Mutations of a nanobody directed at a bacterial DUF3577 domain-containing protein

The nanobody covers a surface of its target, a bacterial DUF3577 domain-containing protein, formed by a helix, a strand and neighbouring loops. All structures and binding effects described here are computed estimates that await experimental confirmation.

Target sequence: MNDESKYFDLHTTGVGYLQRVQEVEPEDGSPYLSVTIAALRGRSGAVQYTHFECAVIGSKAQATVRELQCAVEGKLKVLIGFTISNLAAETFAYEGGELNGQRAVRLNGRLLRISYAKVDGQPFVTQ

Starting nanobody: DVQLQASGGGSVQAGGSLRLSCVASQNLSRFGLVGWYRQVPGSQRERVALILSGNLLYAGSVEGRFTISRDNAKNSIYLQMNNLKPEDSAVYYCRAESKRLYWGQGTQVTVSS

Predicted starting complex, target first:
């Protein structure tokens, strides 16, 4: 059950590619579904991308993402119409690896709704 | 683990038909994505037809000529190939995916002019 009544209506809508689907199991919380969305921006002839890291909140959105997960993992082009709430930028520092200590920015949000999906340009109907 | 056994390939004249079969060693309902890819020597495998949660996805080059189906009772995926053309000649591989990706061993399809 989503408790969106606790959140202000800061909504971001658009179209983007679903690039990663991951089940996250925090130590002190319930598992949740996380996605990376490469949202299309700029002019149609010179497309640029803004990446959003979203917890999948809406129950229908969760079901749709799970149906599409194999397509994403199979490297098919999965395009979605999305509604994200509570979008925010957060800074972080890499811990470990070659980038250890370097600071970066992450755009985080709450994926509420998927209005449509296409897989390799073909409309996808949710079951 | 999961085994996929592909069969039904062969030689046929252009305009002919073939039916490919792929039998899975486990219940097909476990797989969110099943279907067929094909490969000619020196190229990457390309998508031919897939079933994703009841959605049928075809490569543009085969749409209208090929039909993918599944029979969960027989743990089988089928590809009916009609009006075959020489450019359809390839090794056809069945594929199934859930948590891991599984490929069949391939079956050769040869279409002569």
């Amino acid at each position: 059950m989503n408790d969106e009544s606790k959140y202000f209506d800061l909504h971001t809508t658009g179209v983007g590619y679903l690039q990663r689907v991951q089940e996250v199991e925090p130590e002190d919380g319930s598992p949740y579904l996380s996605v990376t969305i490469a949202a299309l921006r700029g002019r149609s002839g010179a497309v640029q991308y803004t990446h959003f890291e979203c917890a999948v909140i809406g129950s229908k959105a969760q079901a749709t993402v799970r149906e599409l997960q194999c397509a994403v993992e199979g490297k098919l082009k999965v395009l979605i119409g999305f509604t994200i709430s509570n979008l925010a930028a957060e800074t972080f520092a890499y811990e470990g690896g070659e980038l250890n200590g370097q600071r970066a920015v992450r755009l985080n949000g709450r994926l509420l709704r998927i209005s449509y999906a296409k897989v390799d340009g073909q409309p996808f109907v949710t079951q | 683990d999961v085994q996929l056994q592909a069969s039904g390939g062969g030689s046929v004249q252009a305009g002919g038909s073939l039916r490919l079969s792929c039998v899975a060693s486990q219940n097909l309902s476990r797989f969110g994505l099943v279907g067929w890819y094909r490969q000619v020597p020196g190229s990457q495998r390309e998508r031919v037809a897939l079933i994703l949660s009841g959605n049928l996805l075809y490569a543009g080059s085969v749409e209208g000529r090929f039909t993918i189906s599944r029979d969960n009772a027989k743990n089988s995926i089928y590809l009916q190939m009609n009006n075959l053309k020489p450019e359809d000649s390839a090794v056809y591989y069945c594929r199934a995916e859930s948590k891991r990706l599984y490929w069949g061993q391939g079956t050769q399809v040869t279409v002569s002019s």

Numbering is sequential along each chain and follows no antibody scheme. In the starting model, CDR2 supplies most of the contacts, meeting target Leu76, Val119 and the stretch from Gln122 to Gln127. Binder Leu33 (CDR1) and Glu97 (CDR3) rest on target Cys70 in the helix, and framework Arg47 forms a salt bridge with target Asp120. Each trial is built on and compared with the best design so far, called the reference. All mutations are in the binder.

1. For the L52N variant, binding is expected to be far weaker than that of the reference. Leu52 in CDR2 lies against target Val119 and Phe124, whereas the variant cannot be placed reliably on the target. Asparagine is similar in size but polar, so it probably gives up water without finding hydrogen-bond partners on this hydrophobic patch.

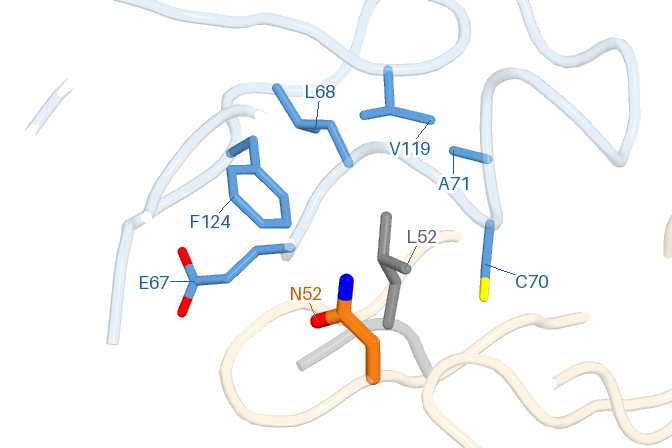
L52N laid onto the reference pose near target Val119 and Phe124, with the old side chain gray, the new one orange and target residues blue. Dashes in these pictures mark polar contacts in a single prediction; the description keeps to bonds found in a majority of the models.

2. L57T appears strongly detrimental to predicted binding. Leu57 in CDR2 contacts target Val119 and Gln122, and with threonine the binding mode becomes uncertain. The shorter, more polar side chain plausibly fails to cover Val119.

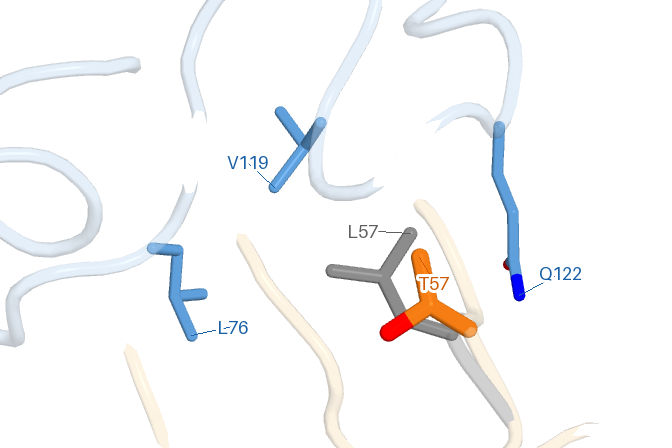
L57T laid onto the reference pose, with target Leu76, Val119 and Gln122.

3. According to the prediction, N55F/S98N makes the binder much worse at holding the target. Asn55 in CDR2 rests on target Phe124 and Val125 and hydrogen-bonds to the Val125 backbone, while Ser98 in CDR3 only grazes target Cys70 and Glu73. No dependable complex emerges for the variant. A phenylalanine side chain cannot supply that hydrogen bond, which may matter, although the two mutations are not separated.

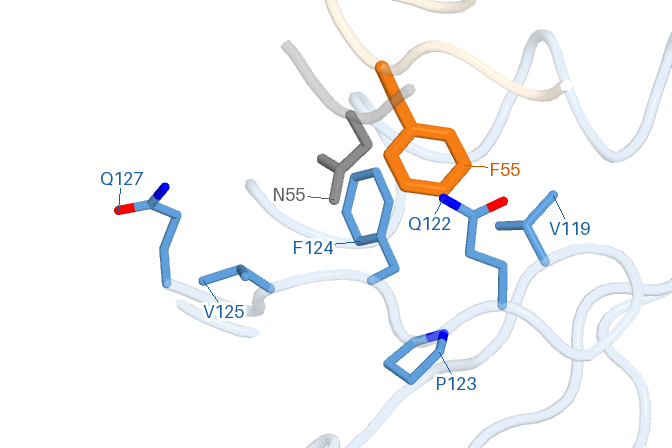
N55F beside target Pro123, Phe124 and Val125.

4. When G32Y/E97T is put into the binder, computed affinity falls sharply. Gly32 in CDR1 lightly touches target Cys70, and Glu97 leans on the same residue near target Glu73. The variant has no well-defined placement. Tyrosine may crowd the helix, or threonine may lose the Cys70 contact.

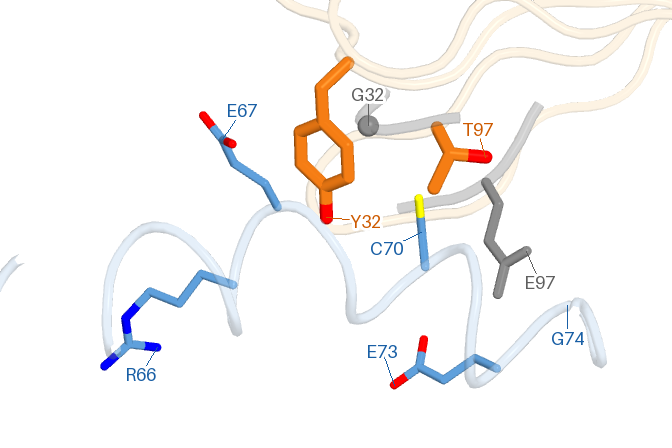
G32Y/E97T with target Glu67, Cys70 and Glu73.

5. The binder receives G54L/N55D, and the predicted outcome for binding is a large decline. Gly54 in CDR2 skims target Gln127, next to the hydrogen bond from binder Asn55 to target Val125. The new contacts cannot be assigned with confidence. Aspartate lacks the amide's hydrogen-bond donor, and leucine may strain a turn suited to glycine; either could contribute.

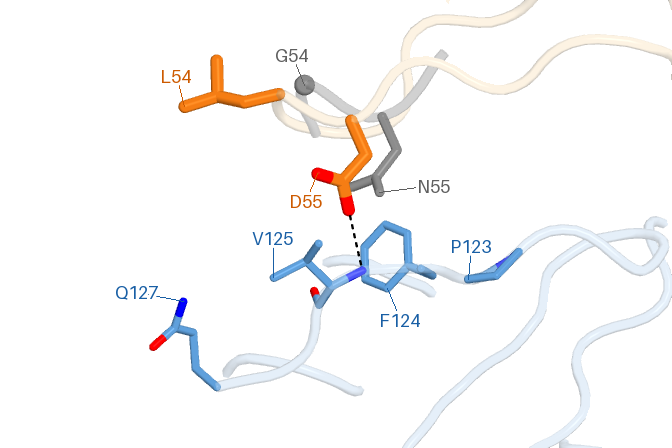
G54L/N55D with target Phe124, Val125 and Gln127.

6. For the G54R/S98I variant, binding is expected to be weaker than that of the reference. Both original residues are small and peripheral, Gly54 near target Gln127 and Ser98 near target Cys70 and Glu73. Added bulk may be unwelcome, but the variant's position is too uncertain for contacts to explain the loss.

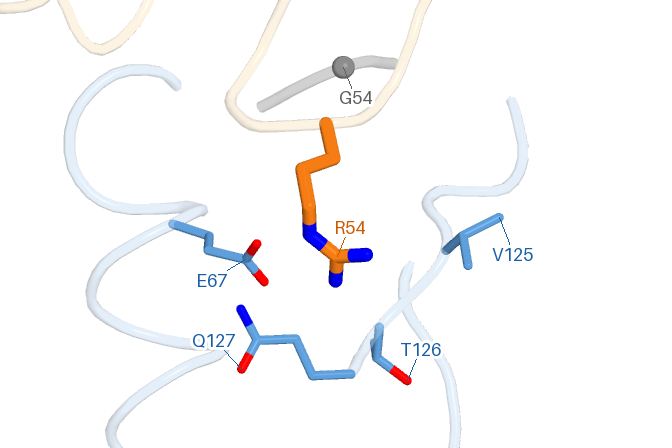
G54R near target Glu67, Val125 and Gln127.

7. L52F appears highly detrimental to modelled binding. The fit of Leu52 against target Val119 and Phe124 gives way to an unresolved arrangement. Together with trial 1, this suggests that the site selects for shape as well as hydrophobicity, with too little room for an aromatic ring.

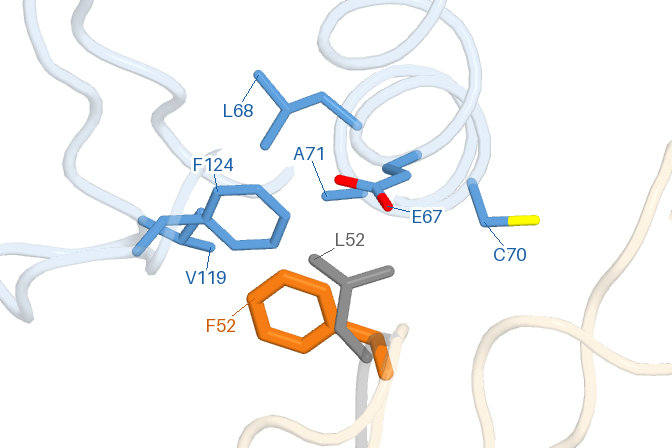
L52F among target Ala71, Val119 and Phe124.

8. According to the prediction, E97Q/S98G makes the binder better at holding the target. Gln97 keeps the contact with target Cys70 while removing a negative charge close to target Glu73. Gly98 only brushes Glu73, and binder Arg47 no longer packs against target Asp120. Relief of charge repulsion is a reasonable explanation, though glycine may also help the loop settle. The variant becomes the reference.

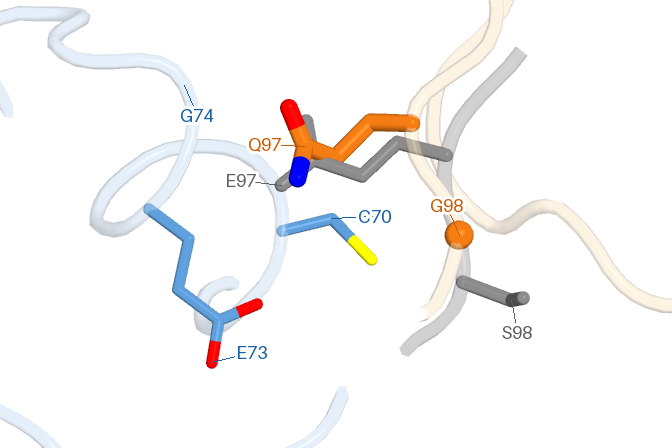
E97Q/S98G with target Cys70, Glu73 and Gly74.

9. When L52I/N55Q is put into the binder, predicted affinity rises. Leu52 touches target Ala71, Val119 and Phe124 in the reference, and Ile52 retains Ala71 and Phe124. Gln55 preserves the Phe124 contact and the hydrogen bond to the target Val125 backbone, and adds packing against Val125. Binder Ser53 and Gln97 lose contact with target Phe124 and Cys70, respectively. The longer amide may fit the target loop better, but its effect is not isolated. Both mutations are carried forward.

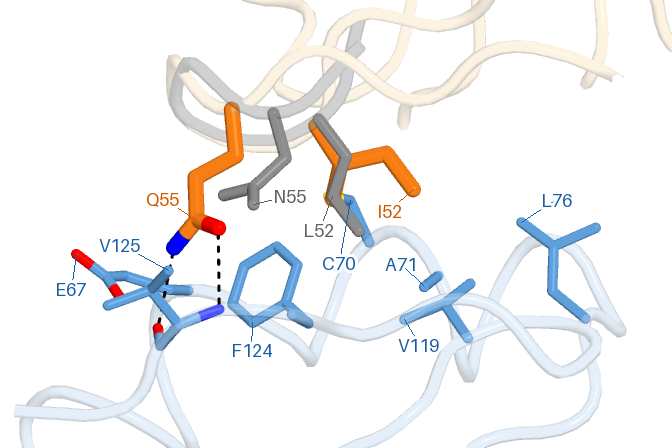
L52I/N55Q with target Ala71, Val119, Phe124 and Val125.

10. The binder receives L101G, and the computed outcome for binding is an improvement. Neither leucine nor glycine at this CDR3 position makes a persistent target contact, so direct contacts do not explain the gain. An effect on loop conformation is possible. Gly101 joins the reference.

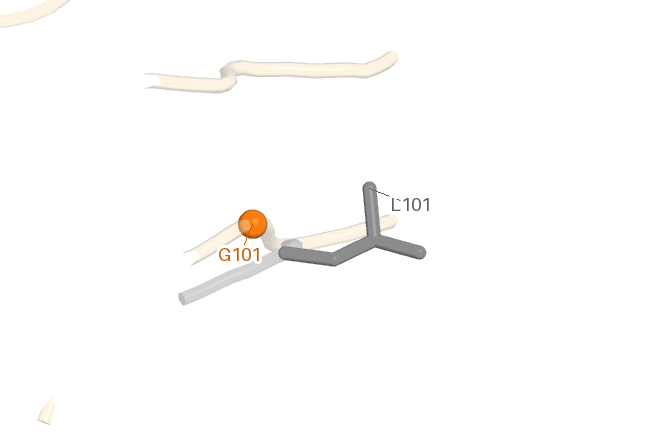
L101G, with no target residue close enough to be drawn.

11. For the Q97Y variant, binding is expected to be weaker than that of the reference. Gln97 now lies against target Glu73 and Gly74. Tyrosine keeps both contacts and adds a hydrogen bond to the Glu73 backbone, but binder Lys99 loses its salt bridge with Glu73, and binder Leu33 leaves target Ala71. Accommodating the ring seems to cost more than the new bond returns.

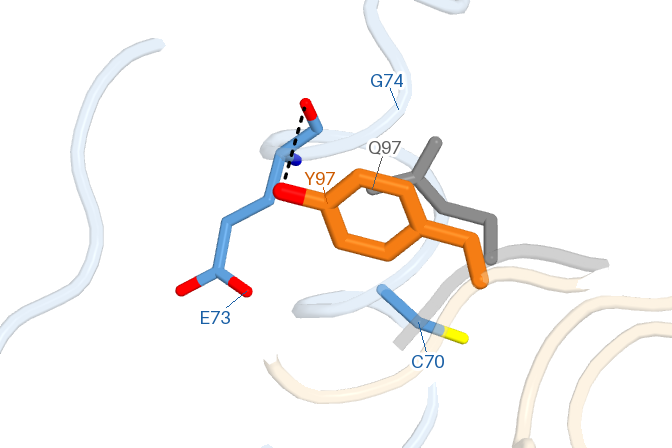
Q97Y beside target Cys70, Glu73 and Gly74.

12. L50F appears detrimental to predicted binding. Leu50 in CDR2 scarcely reaches target Leu76, whereas phenylalanine packs against it, and binder Arg47 regains contact with target Asp120. However, the salt bridge from binder Lys99 to target Glu73 disappears. The larger side chain may shift the nanobody at the expense of CDR3.

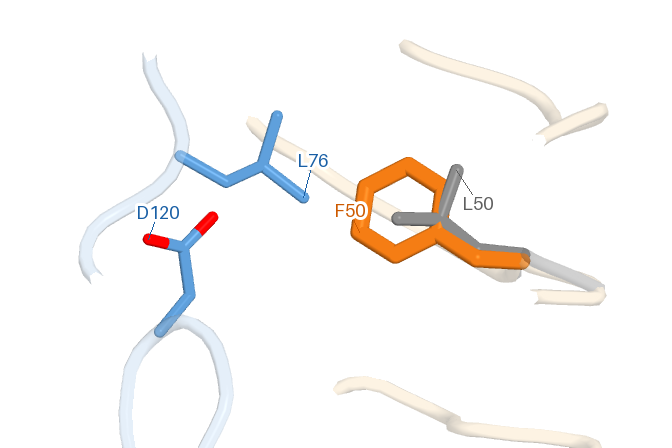
L50F with target Leu76 and Asp120.

13. According to the prediction, G32V/S53K makes the binder far worse at holding the target. Gly32 sits just within reach of target Cys70, and Ser53 in CDR2 nestles against target Glu67, hydrogen-bonding to its backbone. The variant finds no reliable orientation. Although lysine could in principle pair with Glu67, one or both positions probably need to stay small this close to the helix.

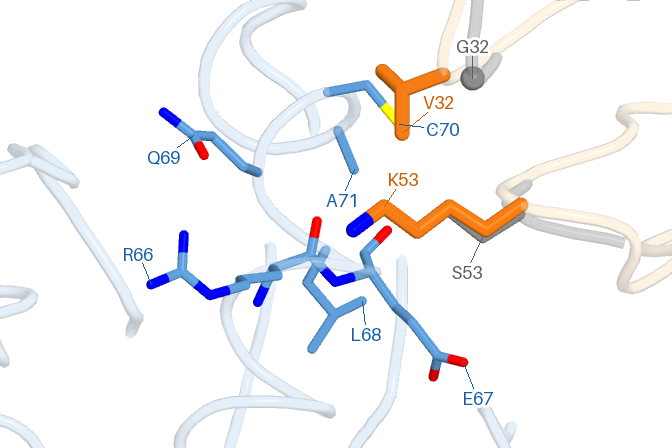
G32V/S53K laid onto the reference pose, with target Arg66, Glu67 and Cys70.

14. When Q97I is put into the binder, modelled affinity falls. Isoleucine contacts target Cys70 in place of Glu73 and Gly74. Binder Arg95 loses its hydrogen bond to the target Gly74 backbone, and Lys99 loses its salt bridge. The branched, nonpolar residue seems to draw CDR3 away from its polar contacts at the helix end.

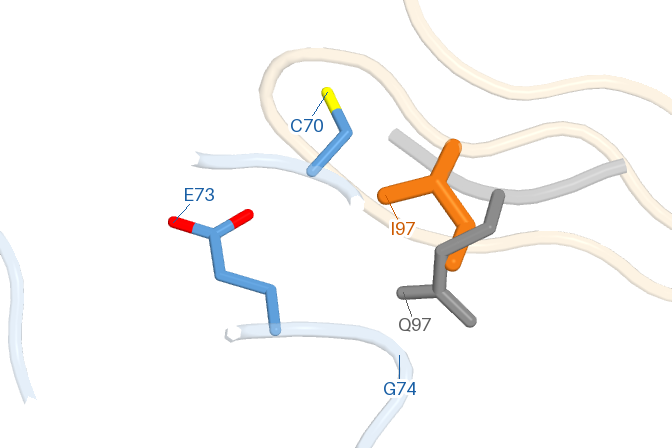
Q97I with target Cys70, Glu73 and Gly74.

15. The binder receives V34I/I52L, and predicted binding is essentially unchanged. Position 34 in CDR1 has no lasting target contact in either form, and Ile52 and Leu52 both meet target Ala71, Val119 and Phe124 here. Binder Gln97 gains target Cys70, while Leu33 loses Cys70 and Ala71. Leucine and isoleucine look interchangeable at position 52, unless V34I masks a difference. The reference is retained.

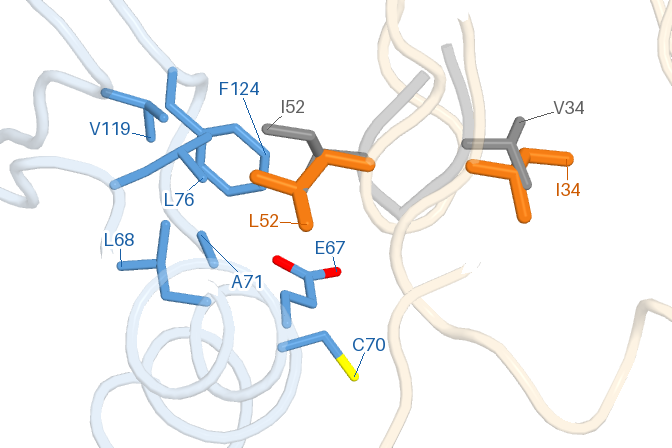
V34I/I52L with target Ala71, Val119 and Phe124.

16. For the S53K/R95Y variant, binding is expected to be much weaker than that of the reference. Lys53 still touches target Glu67 but lacks serine's hydrogen bond to its backbone. In CDR3, Tyr95 hardly reaches target Gly74, which Arg95 both packs against and hydrogen-bonds to. The Lys99 salt bridge also goes. These polar losses probably underlie the decline, though neither mutation is tested alone.

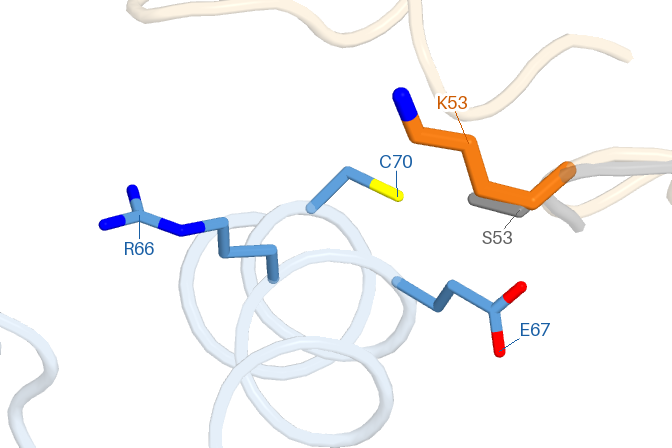
S53K beside target Arg66, Glu67 and Cys70.

17. L33Q appears severely detrimental to computed binding. Leu33 spans target Cys70, Ala71 and Leu76, whereas glutamine keeps only Cys70, and binder Arg95 loses its hydrogen bond to target Gly74. Since Leu33 sheds some contacts without a net penalty in trial 15, the greater problem may be placing a polar amide on this nonpolar surface.

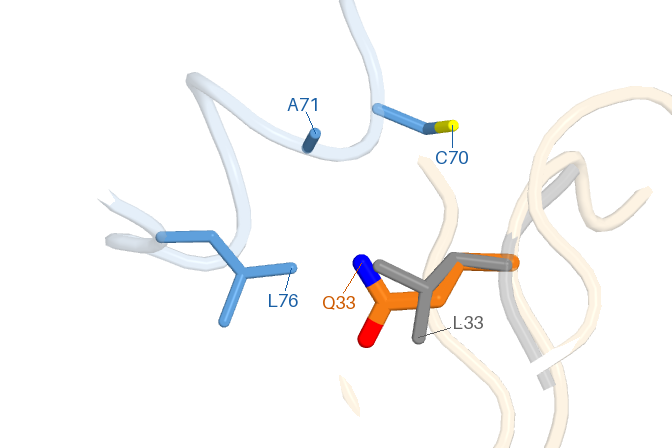
L33Q with target Cys70, Ala71 and Leu76.

18. According to the prediction, L50I/Q55L makes the binder far worse at holding the target. Ile50, like leucine, only grazes target Leu76. Leu55 lies on target Val119 and Phe124 but gives up the packing and hydrogen bond at Val125. Binder Ser53 trades its interactions with target Glu67 for contact with Phe124, and Arg47 gains target Asp120. This suggests that CDR2 slips without its amide anchor, although L50I may contribute.

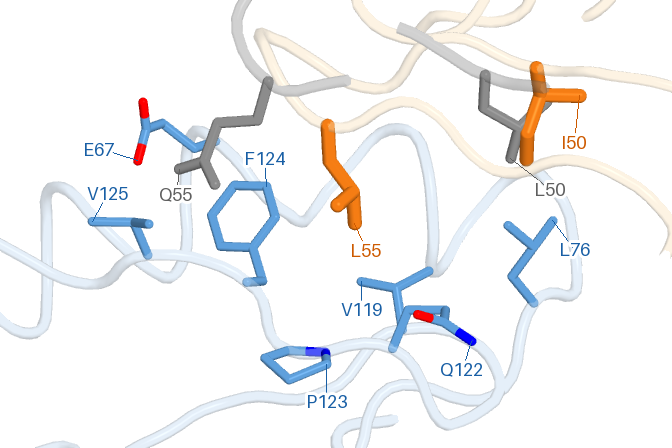
L50I/Q55L with target Leu76, Val119, Phe124 and Val125.

19. When I52E/Q55H is put into the binder, predicted affinity falls steeply. Ile52 occupies the patch formed by target Ala71, Val119 and Phe124, and Gln55 holds the target Val125 backbone; the variant yields no trustworthy complex. Burying a carboxylate is probably costly, consistent with trial 1, and histidine may not reproduce the glutamine hydrogen bond.

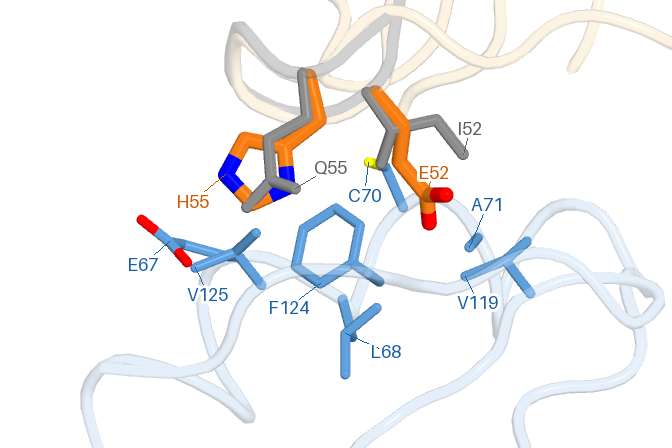
I52E/Q55H laid onto the reference pose, with target Ala71, Val119, Phe124 and Val125.

The best design is that of trial 10, which carries L52I/N55Q/E97Q/S98G/L101G. It has a confidently modelled interface and is predicted to bind far better than the starting nanobody.

Final sequence: DVQLQASGGGSVQAGGSLRLSCVASQNLSRFGLVGWYRQVPGSQRERVALIISGQLLYAGSVEGRFTISRDNAKNSIYLQMNNLKPEDSAVYYCRAQGKRGYWGQGTQVTVSS

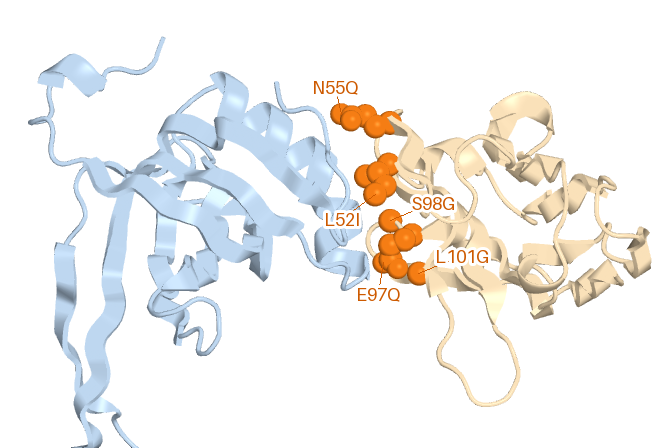
The final complex, with the target pale blue, the binder pale orange and side chains that differ from the start as orange spheres.

Against this target, the predictions favor an aliphatic core: binder Leu33 on target Cys70, Ala71 and Leu76, isoleucine or leucine at position 52 on target Ala71, Val119 and Phe124, and binder Leu57 on target Val119 and Gln122. The polar replacements tried at these positions are strongly disfavored, as is phenylalanine at 52.

Around that core, the predictions favor hydrogen bonds to the target backbone, from binder Ser53 to Glu67, Gln55 to Val125 and Arg95 to Gly74, although these positions are mutated only in pairs. Near target Glu73, they favor neutral, polar Gln97 and a salt bridge from Lys99, in a CDR3 with glycine at 98 and 101. Bulk at binder positions 32, 53 and 54 and negative charge at 97 look best avoided, again on paired evidence. So do mutations that gain a local contact while breaking the Lys99 salt bridge, as phenylalanine at 50 and tyrosine or isoleucine at 97 do.